# Design review of a minibinder against methionine--tRNA ligase

The binder covered a patch of strands and adjoining loops on methionine--tRNA ligase from Lactobacillales, where exposed hydrophobic side chains lay between amide and acidic groups. The starting minibinder had 80 residues and met this surface mainly through its second and third helices.

Target sequence, possibly a single domain of the enzyme: MTFEEILPGLKAKKKYVRTGWGGAENYIQLFDSIEQNGVTLDVTPYFLINVSGEGEGFSMWSPTPCDVLANDWVEVHD

Starting binder sequence: SVSRAELRAFERALSYMERNPNPSEYDSRRFAAEAGFFRLFAESRLKSGKVSPEARRRLESIAERADRVLDRLVELAKNQ

In silico complex, binder last:
């Protein structure tokens, strides 16, 4: 899938990864709200990337031009 | 892993939010986004256990401070 094609799924909180990434990247996800104490807070939308290995954890993610133009996006299922 | 520069940047951003307890609607969305990210960043690294004792203490503090900022933003939203 292209990045344009995955955007609706990202807005639906689905996880995506590029098959061309070399292995440490598990998925990206879009966040536009946070639940705290039973209340939903709207947030300025942002992307996170989940990574394995020495850099394990969540980090801020911004698409490169290559990511935006890529066609190797696939959904990650739990 | 986490750099000292990243930890310092997150601590400074949290300090700014703590000094601005009644943000505008637009700033509230940014505070929630940043605090939410700092908490998630910190908790994921604490869970991995691959951090130094100093980084662990600072990440624990960042997560707690971010959580308190989010609690305050919820309180402000309830008073609207």
């Amino acid at each position: 899938m292209t990045f344009e094609e995955i955007l609706p799924g990202l807005k639906a909180k689905k996880k995506y990864v590029r098959t061309g990434w070399g292995g440490a990247e598990n998925y990206i996800q879009l966040f536009d709200s946070i639940e705290q104490n039973g209340v939903t807070l709207d947030v300025t939308p942002y992307f996170l990337i989940n990574v394995s290995g020495e850099g394990e954890g969540f980090s801020m993610w911004s698409p490169t031009p290559c990511d935006v133009l890529a066609n190797d996006w696939v959904e990650v299922h739990d | 892993s986490v750099s000292r520069a990243e930890l310092r940047a997150f601590e400074r951003a949290l300090s700014y939010m703590e000094r601005n307890p009644n943000p505008s609607e637009y700033d509230s969305r940014r505070f929630a986004a940043e605090a939410g990210f700092f908490r998630l960043f910190a908790e994921s690294r604490l869970k991995s256990g691959k951090v130094s004792p100093e980084a662990r203490r600072r990440l624990e503090s960042i997560a707690e401070r971010a959580d308190r900022v989010l609690d305050r933003l919820v309180e402000l939203a309830k008073n609207q």

Nothing was measured in the lab: structures were predicted, and each effect was judged by a computed score for the interface. Each round mutated the parent sequence, meaning the best binder up to that point, and mutations were discarded unless noted as kept.

Round 1. L40Y, S44Y and K78P changed a leucine lying against target L48 and F58, a serine that touched target G57 and hydrogen-bonded to the F58 backbone, and a lysine grazing target V39. Predicted binding was weaker. Binder Y40 retained only target F58, while Y44 lay on target E56 and G57 without the hydrogen bond. Losing that bond, or putting proline in a helix, may have contributed.

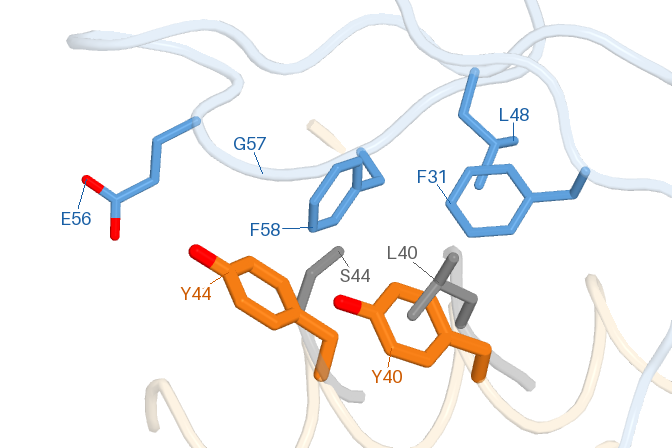
S44Y and L40Y, with old side chains in gray and new ones in orange, beside target F31, L48, E56, G57 and F58 in blue. Each close-up shows one of several predicted models, with close polar atoms joined by dashes; the description keeps to bonds found in a majority of the models.

Round 2. R29I, R39L and A77W replaced an arginine salt-bridged to target D42, another hydrogen-bonded to target Q36, and an alanine just reaching target L41. The variant was far inferior by the score, and could not be placed reliably on the target. Removing polar interactions and adding a bulky ring were both plausible causes.

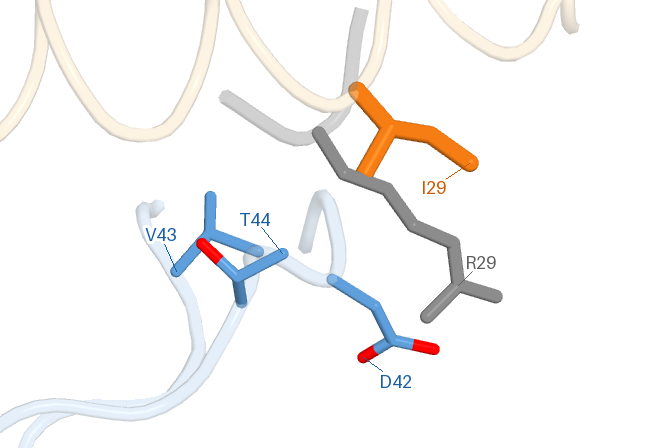
R29I beside target D42, V43 and T44.

Round 3. R39K alone altered the arginine that hydrogen-bonded to target Q36. Predicted binding was stronger, and the mutation was kept. Lysine preserved the bond, while binder L70 gained contact with target I34 and binder F37 left target Y46. The slimmer cation may have let the neighboring helix settle more closely.

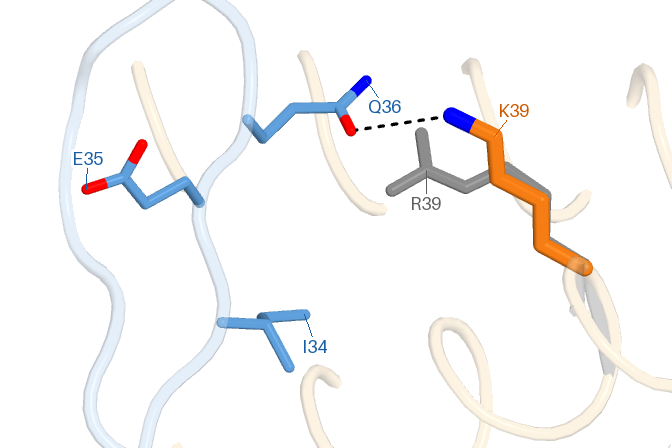
R39K beside target I34, E35 and Q36.

Round 4. A33L and L70M changed an alanine resting on target V43 and Y46 and a leucine on target I34 and Q36. Predicted binding became much weaker, with no dependable arrangement of the complex. Either longer side chain might have crowded the interface.

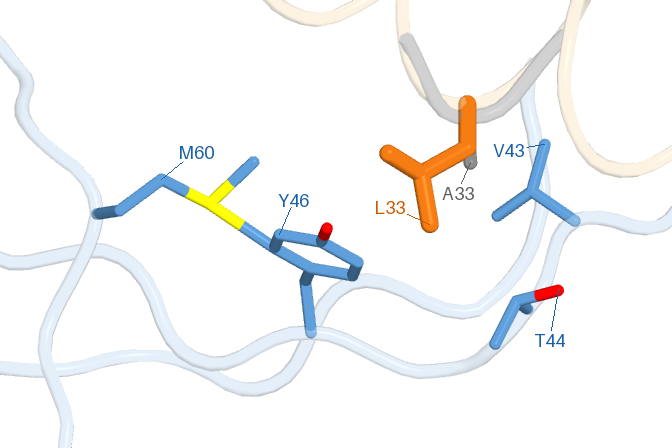
A33L beside target V43, T44, Y46 and M60.

Round 5. G36I, R45K and V74L came together. The glycine had skimmed target I34 and Y46, the arginine had hydrogen-bonded to target S59 and the F58 backbone, and the valine had touched target Q36, V39 and L41. By the score, the result was far inferior, and its placement was uncertain. Added bulk could have held the helices away, or lysine could have failed to reproduce arginine's bonds.

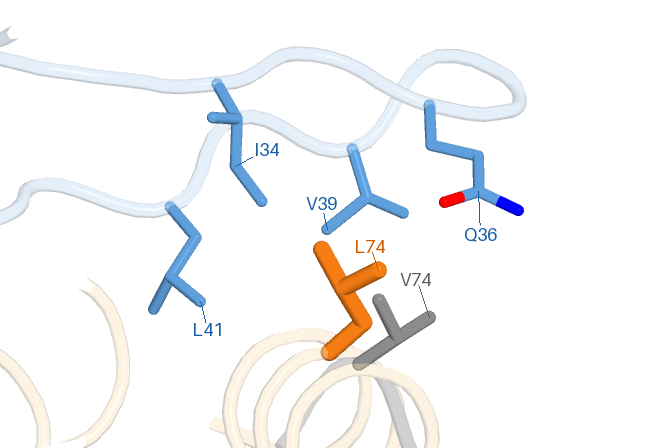
V74L beside target I34, Q36, V39 and L41.

Round 6. L70Y alone replaced the helix 3 leucine seated against target I34 and Q36. Predicted binding was far weaker, and no reliable bound structure emerged. This suggested that the site had little room for a rigid aromatic ring with a polar tip.

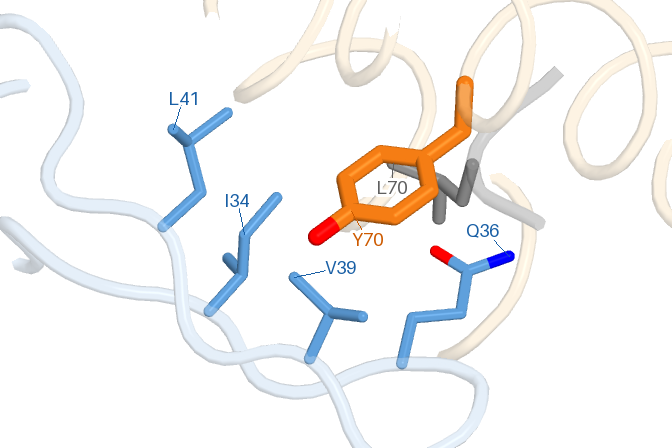
L70Y beside target I34, Q36, V39 and L41.

Round 7. F37N and S48V changed a phenylalanine spanning target L48, S59 and M60 and a serine against target E56. The pair proved far inferior by the score. The asparagine touched target Y46 and M60, the valine hardly reached target E56, and binder L40 and S44 also lost packing. A small amide was probably a poor cover for this hydrophobic patch, though neither mutation was tested alone.

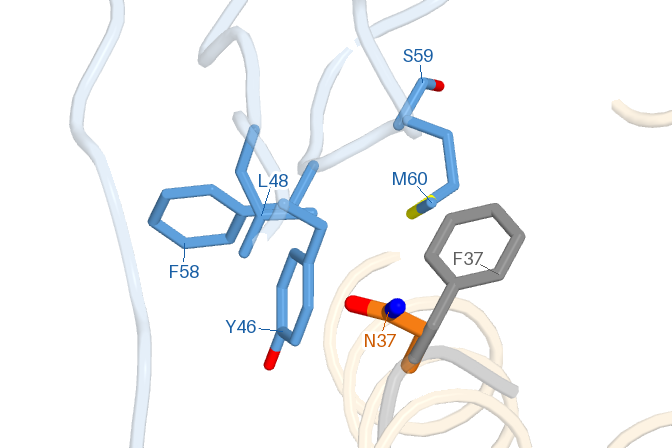
F37N beside target Y46, L48, F58, S59 and M60.

Round 8. K39R, D67N and V74A altered two hydrogen-bond partners of target Q36 and the valine on target Q36, V39 and L41. Predicted binding was essentially unchanged, so the parent sequence stayed. Both bonds survived. Alanine gave up target L41, which binder L73 picked up, and binder L70 lost target I34. Since this round reversed a favorable mutation, gains and losses may have cancelled.

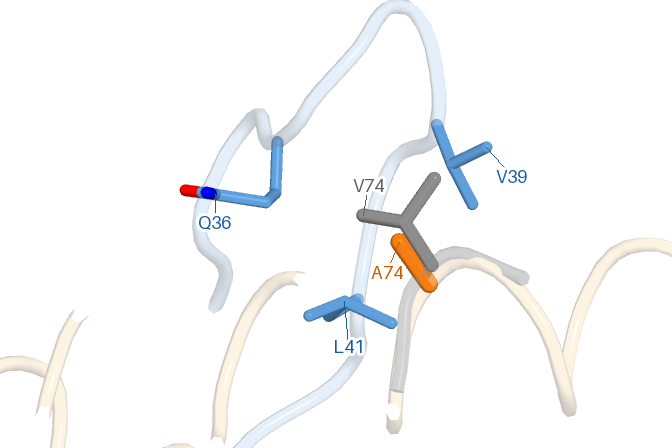
V74A beside target Q36, V39 and L41.

Round 9. D71N and K78L, both in helix 3, replaced an aspartate hydrogen-bonded to target Q36 and N37 and the lysine grazing target V39. Superior by the score, this became the parent sequence. Asparagine maintained both bonds, and leucine settled against target V39. The benefit could have come from added hydrophobic contact, from the lower cost of burying a neutral amide, or from both.

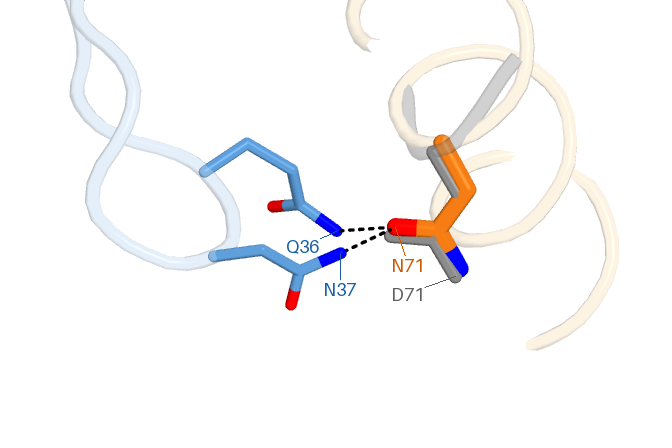
D71N beside target Q36 and N37.

Round 10. K39I and L70N changed the lysine bonded to target Q36 and the leucine on target I34 and Q36. Much weaker predicted binding followed, and the binder's position was unresolved. Isoleucine offered no side-chain hydrogen bond and asparagine little nonpolar surface, so either could have been mismatched here.

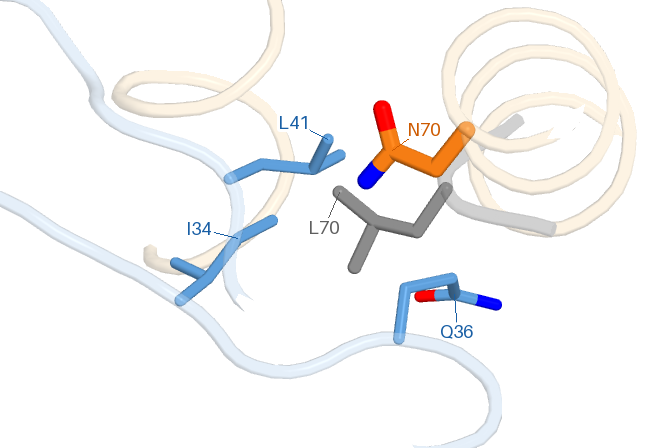
L70N beside target I34, Q36 and L41.

Round 11. L73I alone changed a helix 3 leucine that only brushed target L41. The variant was inferior by the score. Isoleucine made fuller contact with target L41, but binder A32 lost its own contact with that residue. Branching nearer the backbone may have disturbed how the two helices shared it.

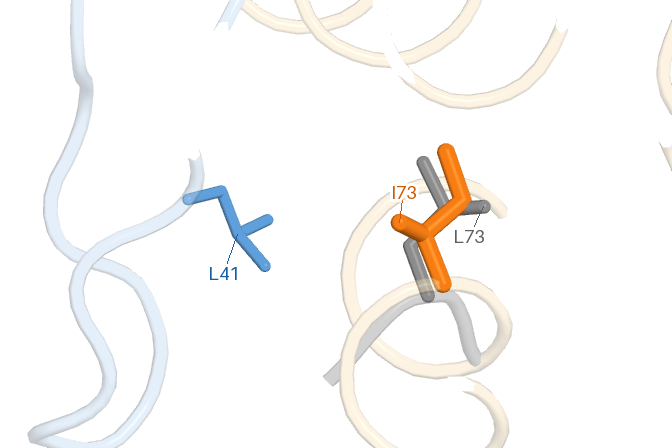
L73I beside target L41.

Round 12. L70S and N71H replaced the leucine on target I34 and Q36 and the asparagine bonded to target Q36 and N37. Predicted binding was far weaker, leaving no trustworthy complex to inspect. Serine may have left a cavity, and histidine may not have matched the amide's bonding geometry.

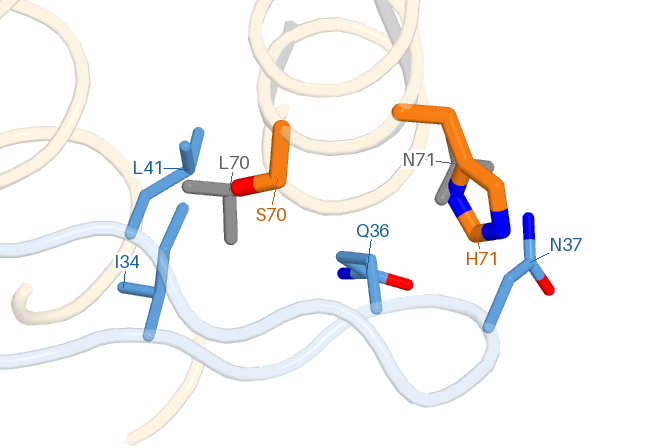
N71H and L70S beside target I34, Q36, N37 and L41.

Round 13. A33L, L40F and L70I altered the alanine on target V43 and Y46, the leucine on target L48 and F58, and the leucine on target I34 and Q36. The combination was far inferior by the score. All three kept their partners, and binder L33 also reached target F31, T44 and M60. However, binder R29, A32 and S44 lost packing on target D42, L41 and G57, respectively, suggesting that extra bulk had shifted helix 2.

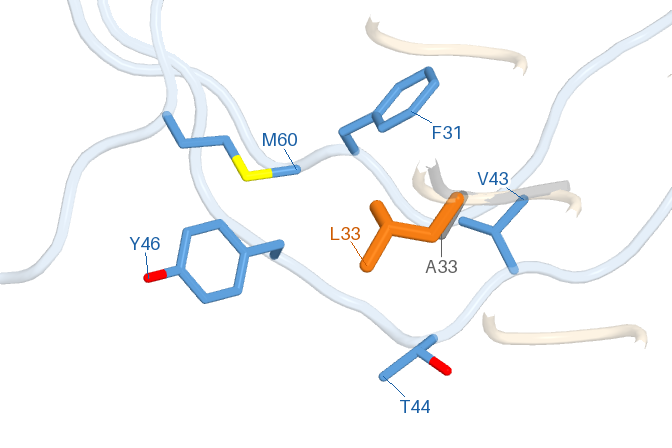
A33L beside target F31, V43, T44, Y46 and M60.

Round 14. K39T, R45M and N71H changed three hydrogen-bonding residues, directed respectively at target Q36, at target F58 and S59, and at target Q36 and N37. Predicted binding turned out much weaker, and the binder had no clear placement. Polar anchoring may have been disrupted on both sides of the site, as methionine could not supply arginine's donors and threonine lacked lysine's reach.

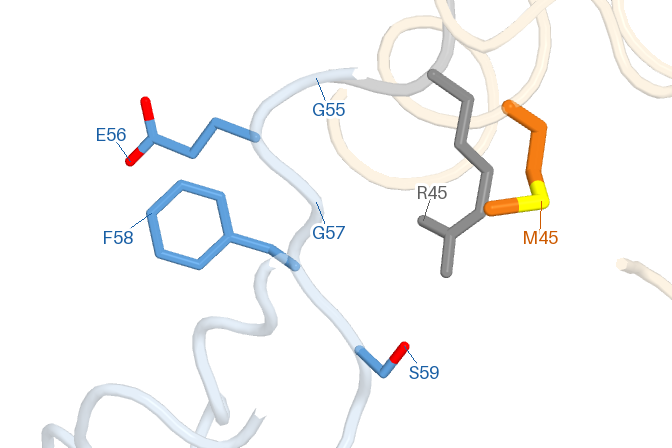
R45M beside target G55, E56, G57, F58 and S59.

Round 15. Y26F and L70Q replaced a tyrosine at the fringe of target T44 and the leucine on target I34 and Q36. Predicted binding was weaker. Phenylalanine made no lasting contact, glutamine retained only target I34, and binder N71 lost its bond to target N37. Despite new helix 2 contacts with target V43 and T44, the polar glutamine may have unsettled helix 3.

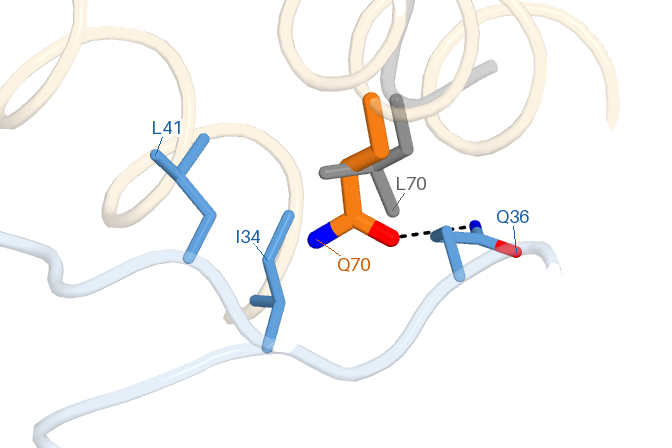
L70Q beside target I34, Q36 and L41.

Round 16. V74A and A77K changed the valine on target Q36, V39 and L41 and the alanine just reaching target L41. Predicted binding was stronger, and both were kept. Binder A74 still touched target Q36 and V39, while K77 lay along target V39 and hydrogen-bonded to the T40 backbone. Binder A33, L40 and L73 gained target T44, F31 and L41, respectively. The smaller residue perhaps allowed closer seating while lysine added an anchor.

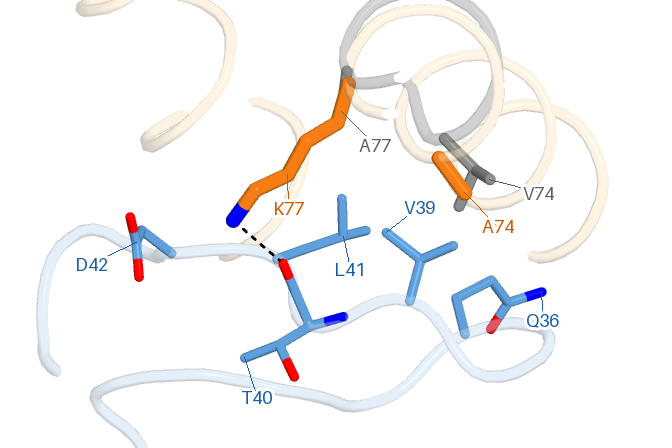
V74A and A77K beside target Q36, V39, T40, L41 and D42.

Round 17. S1N, R45V and L73I altered the terminal serine, whose backbone bonded to that of target E54, the arginine bonded to target F58 and S59, and the leucine on target L41. By the score, this variant was far inferior. Isoleucine kept its partner, but asparagine only skimmed target G55 and valine had no stable contact. Binder S44 also lost its bond to target F58, so loosened hydrogen bonding along this edge was a likely contributor.

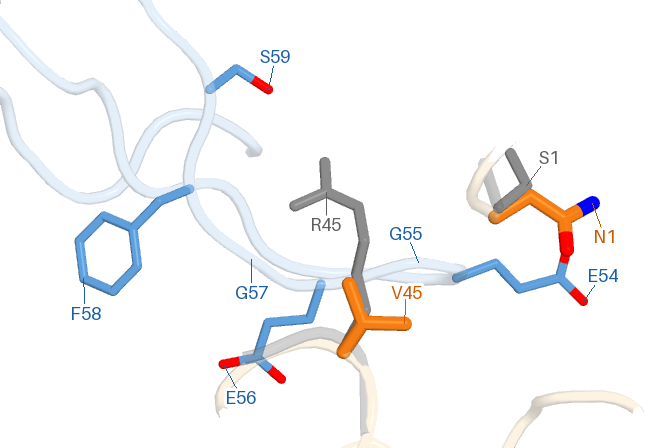
R45V and S1N beside target E54 through S59.

Round 18. S1Y and A74L replaced the serine bonded through its backbone to target E54 and the alanine on target Q36 and V39. Predicted binding was much weaker. Tyrosine lost the backbone bond, leucine traded target Q36 for L41, and binder A32 lost target L41. Leucine may have wedged the surfaces apart, consistent with round 5, although neither round isolated it.

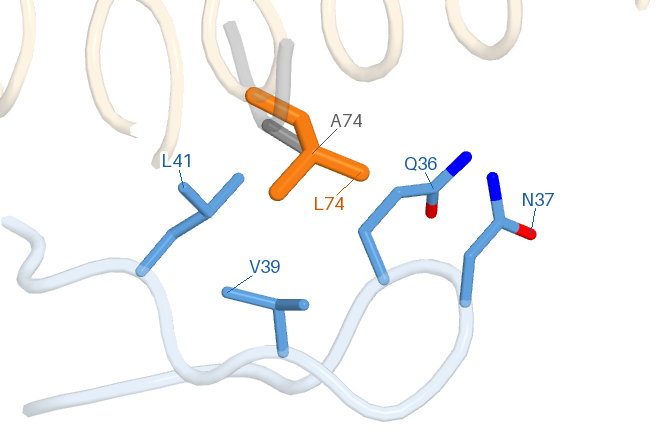
A74L beside target Q36, N37, V39 and L41.

Round 19. D27E, R29K and L40V changed an aspartate without a steady target partner, an arginine touching target D42 and V43 and backbone-bonded to T44, and a leucine on target F31, L48 and F58. The variant was superior by the score and was kept. Glutamate remained off the interface, lysine reproduced arginine's contacts, and valine touched only target F58. These contacts did not explain the gain.

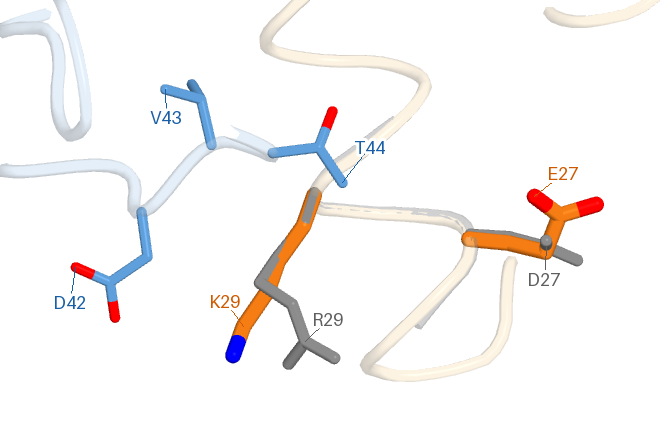
R29K and D27E with target D42, V43 and T44.

The best design came from round 19 and carried D27E, R29K, R39K, L40V, D71N, V74A, A77K and K78L. Its predicted binding was far stronger than that of the start, and its interface was modelled with confidence.

Final binder sequence: SVSRAELRAFERALSYMERNPNPSEYESKRFAAEAGFFKVFAESRLKSGKVSPEARRRLESIAERADRVLNRLAELKLNQ

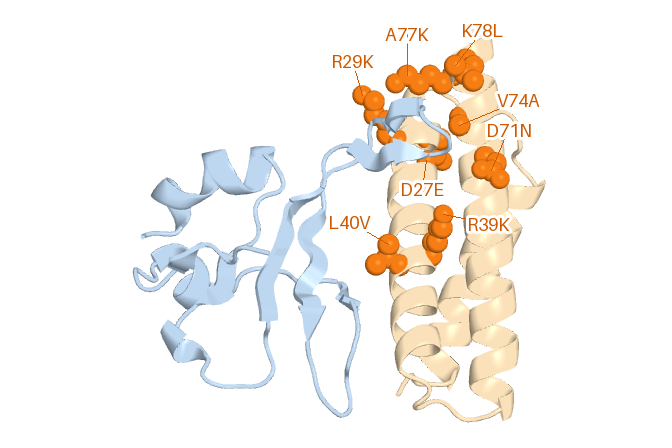
The whole final complex, with the target in pale blue, the binder in pale orange and side chains that differ from the start as orange spheres.

Along helix 2, the predictions favored nonpolar residues of carefully matched size: small A32 and A33 against target L41, V43 and Y46, aromatic F37 over target L48 and M60, and valine or leucine at 40 against target F58. Polar contacts flanked them. Binder S44 and R45 bonded to the target F58 backbone, K50 in the following loop paired with target E56, and lysine or arginine at 29 lay by target D42. At binder position 39, lysine was preferred to arginine.

Along helix 3, they favored leucine at 70 against target I34, hydrogen-bonding D67 and N71 around target Q36 and N37, and leucine over isoleucine at 73. A small residue at 74, with K77 and L78, covered target V39.

The predictions argued most directly against tyrosine at binder position 70 and isoleucine at 73. Every other variant that replaced binder L70, R45 or F37, enlarged 33 or 36, or put a ring at 40 or leucine at 74 was also inferior by the score, though always with accompanying mutations. Overall, the modelled surface favored compact side chains and intact hydrogen bonds, and extra contact gained through bulk often coincided with lost contact nearby.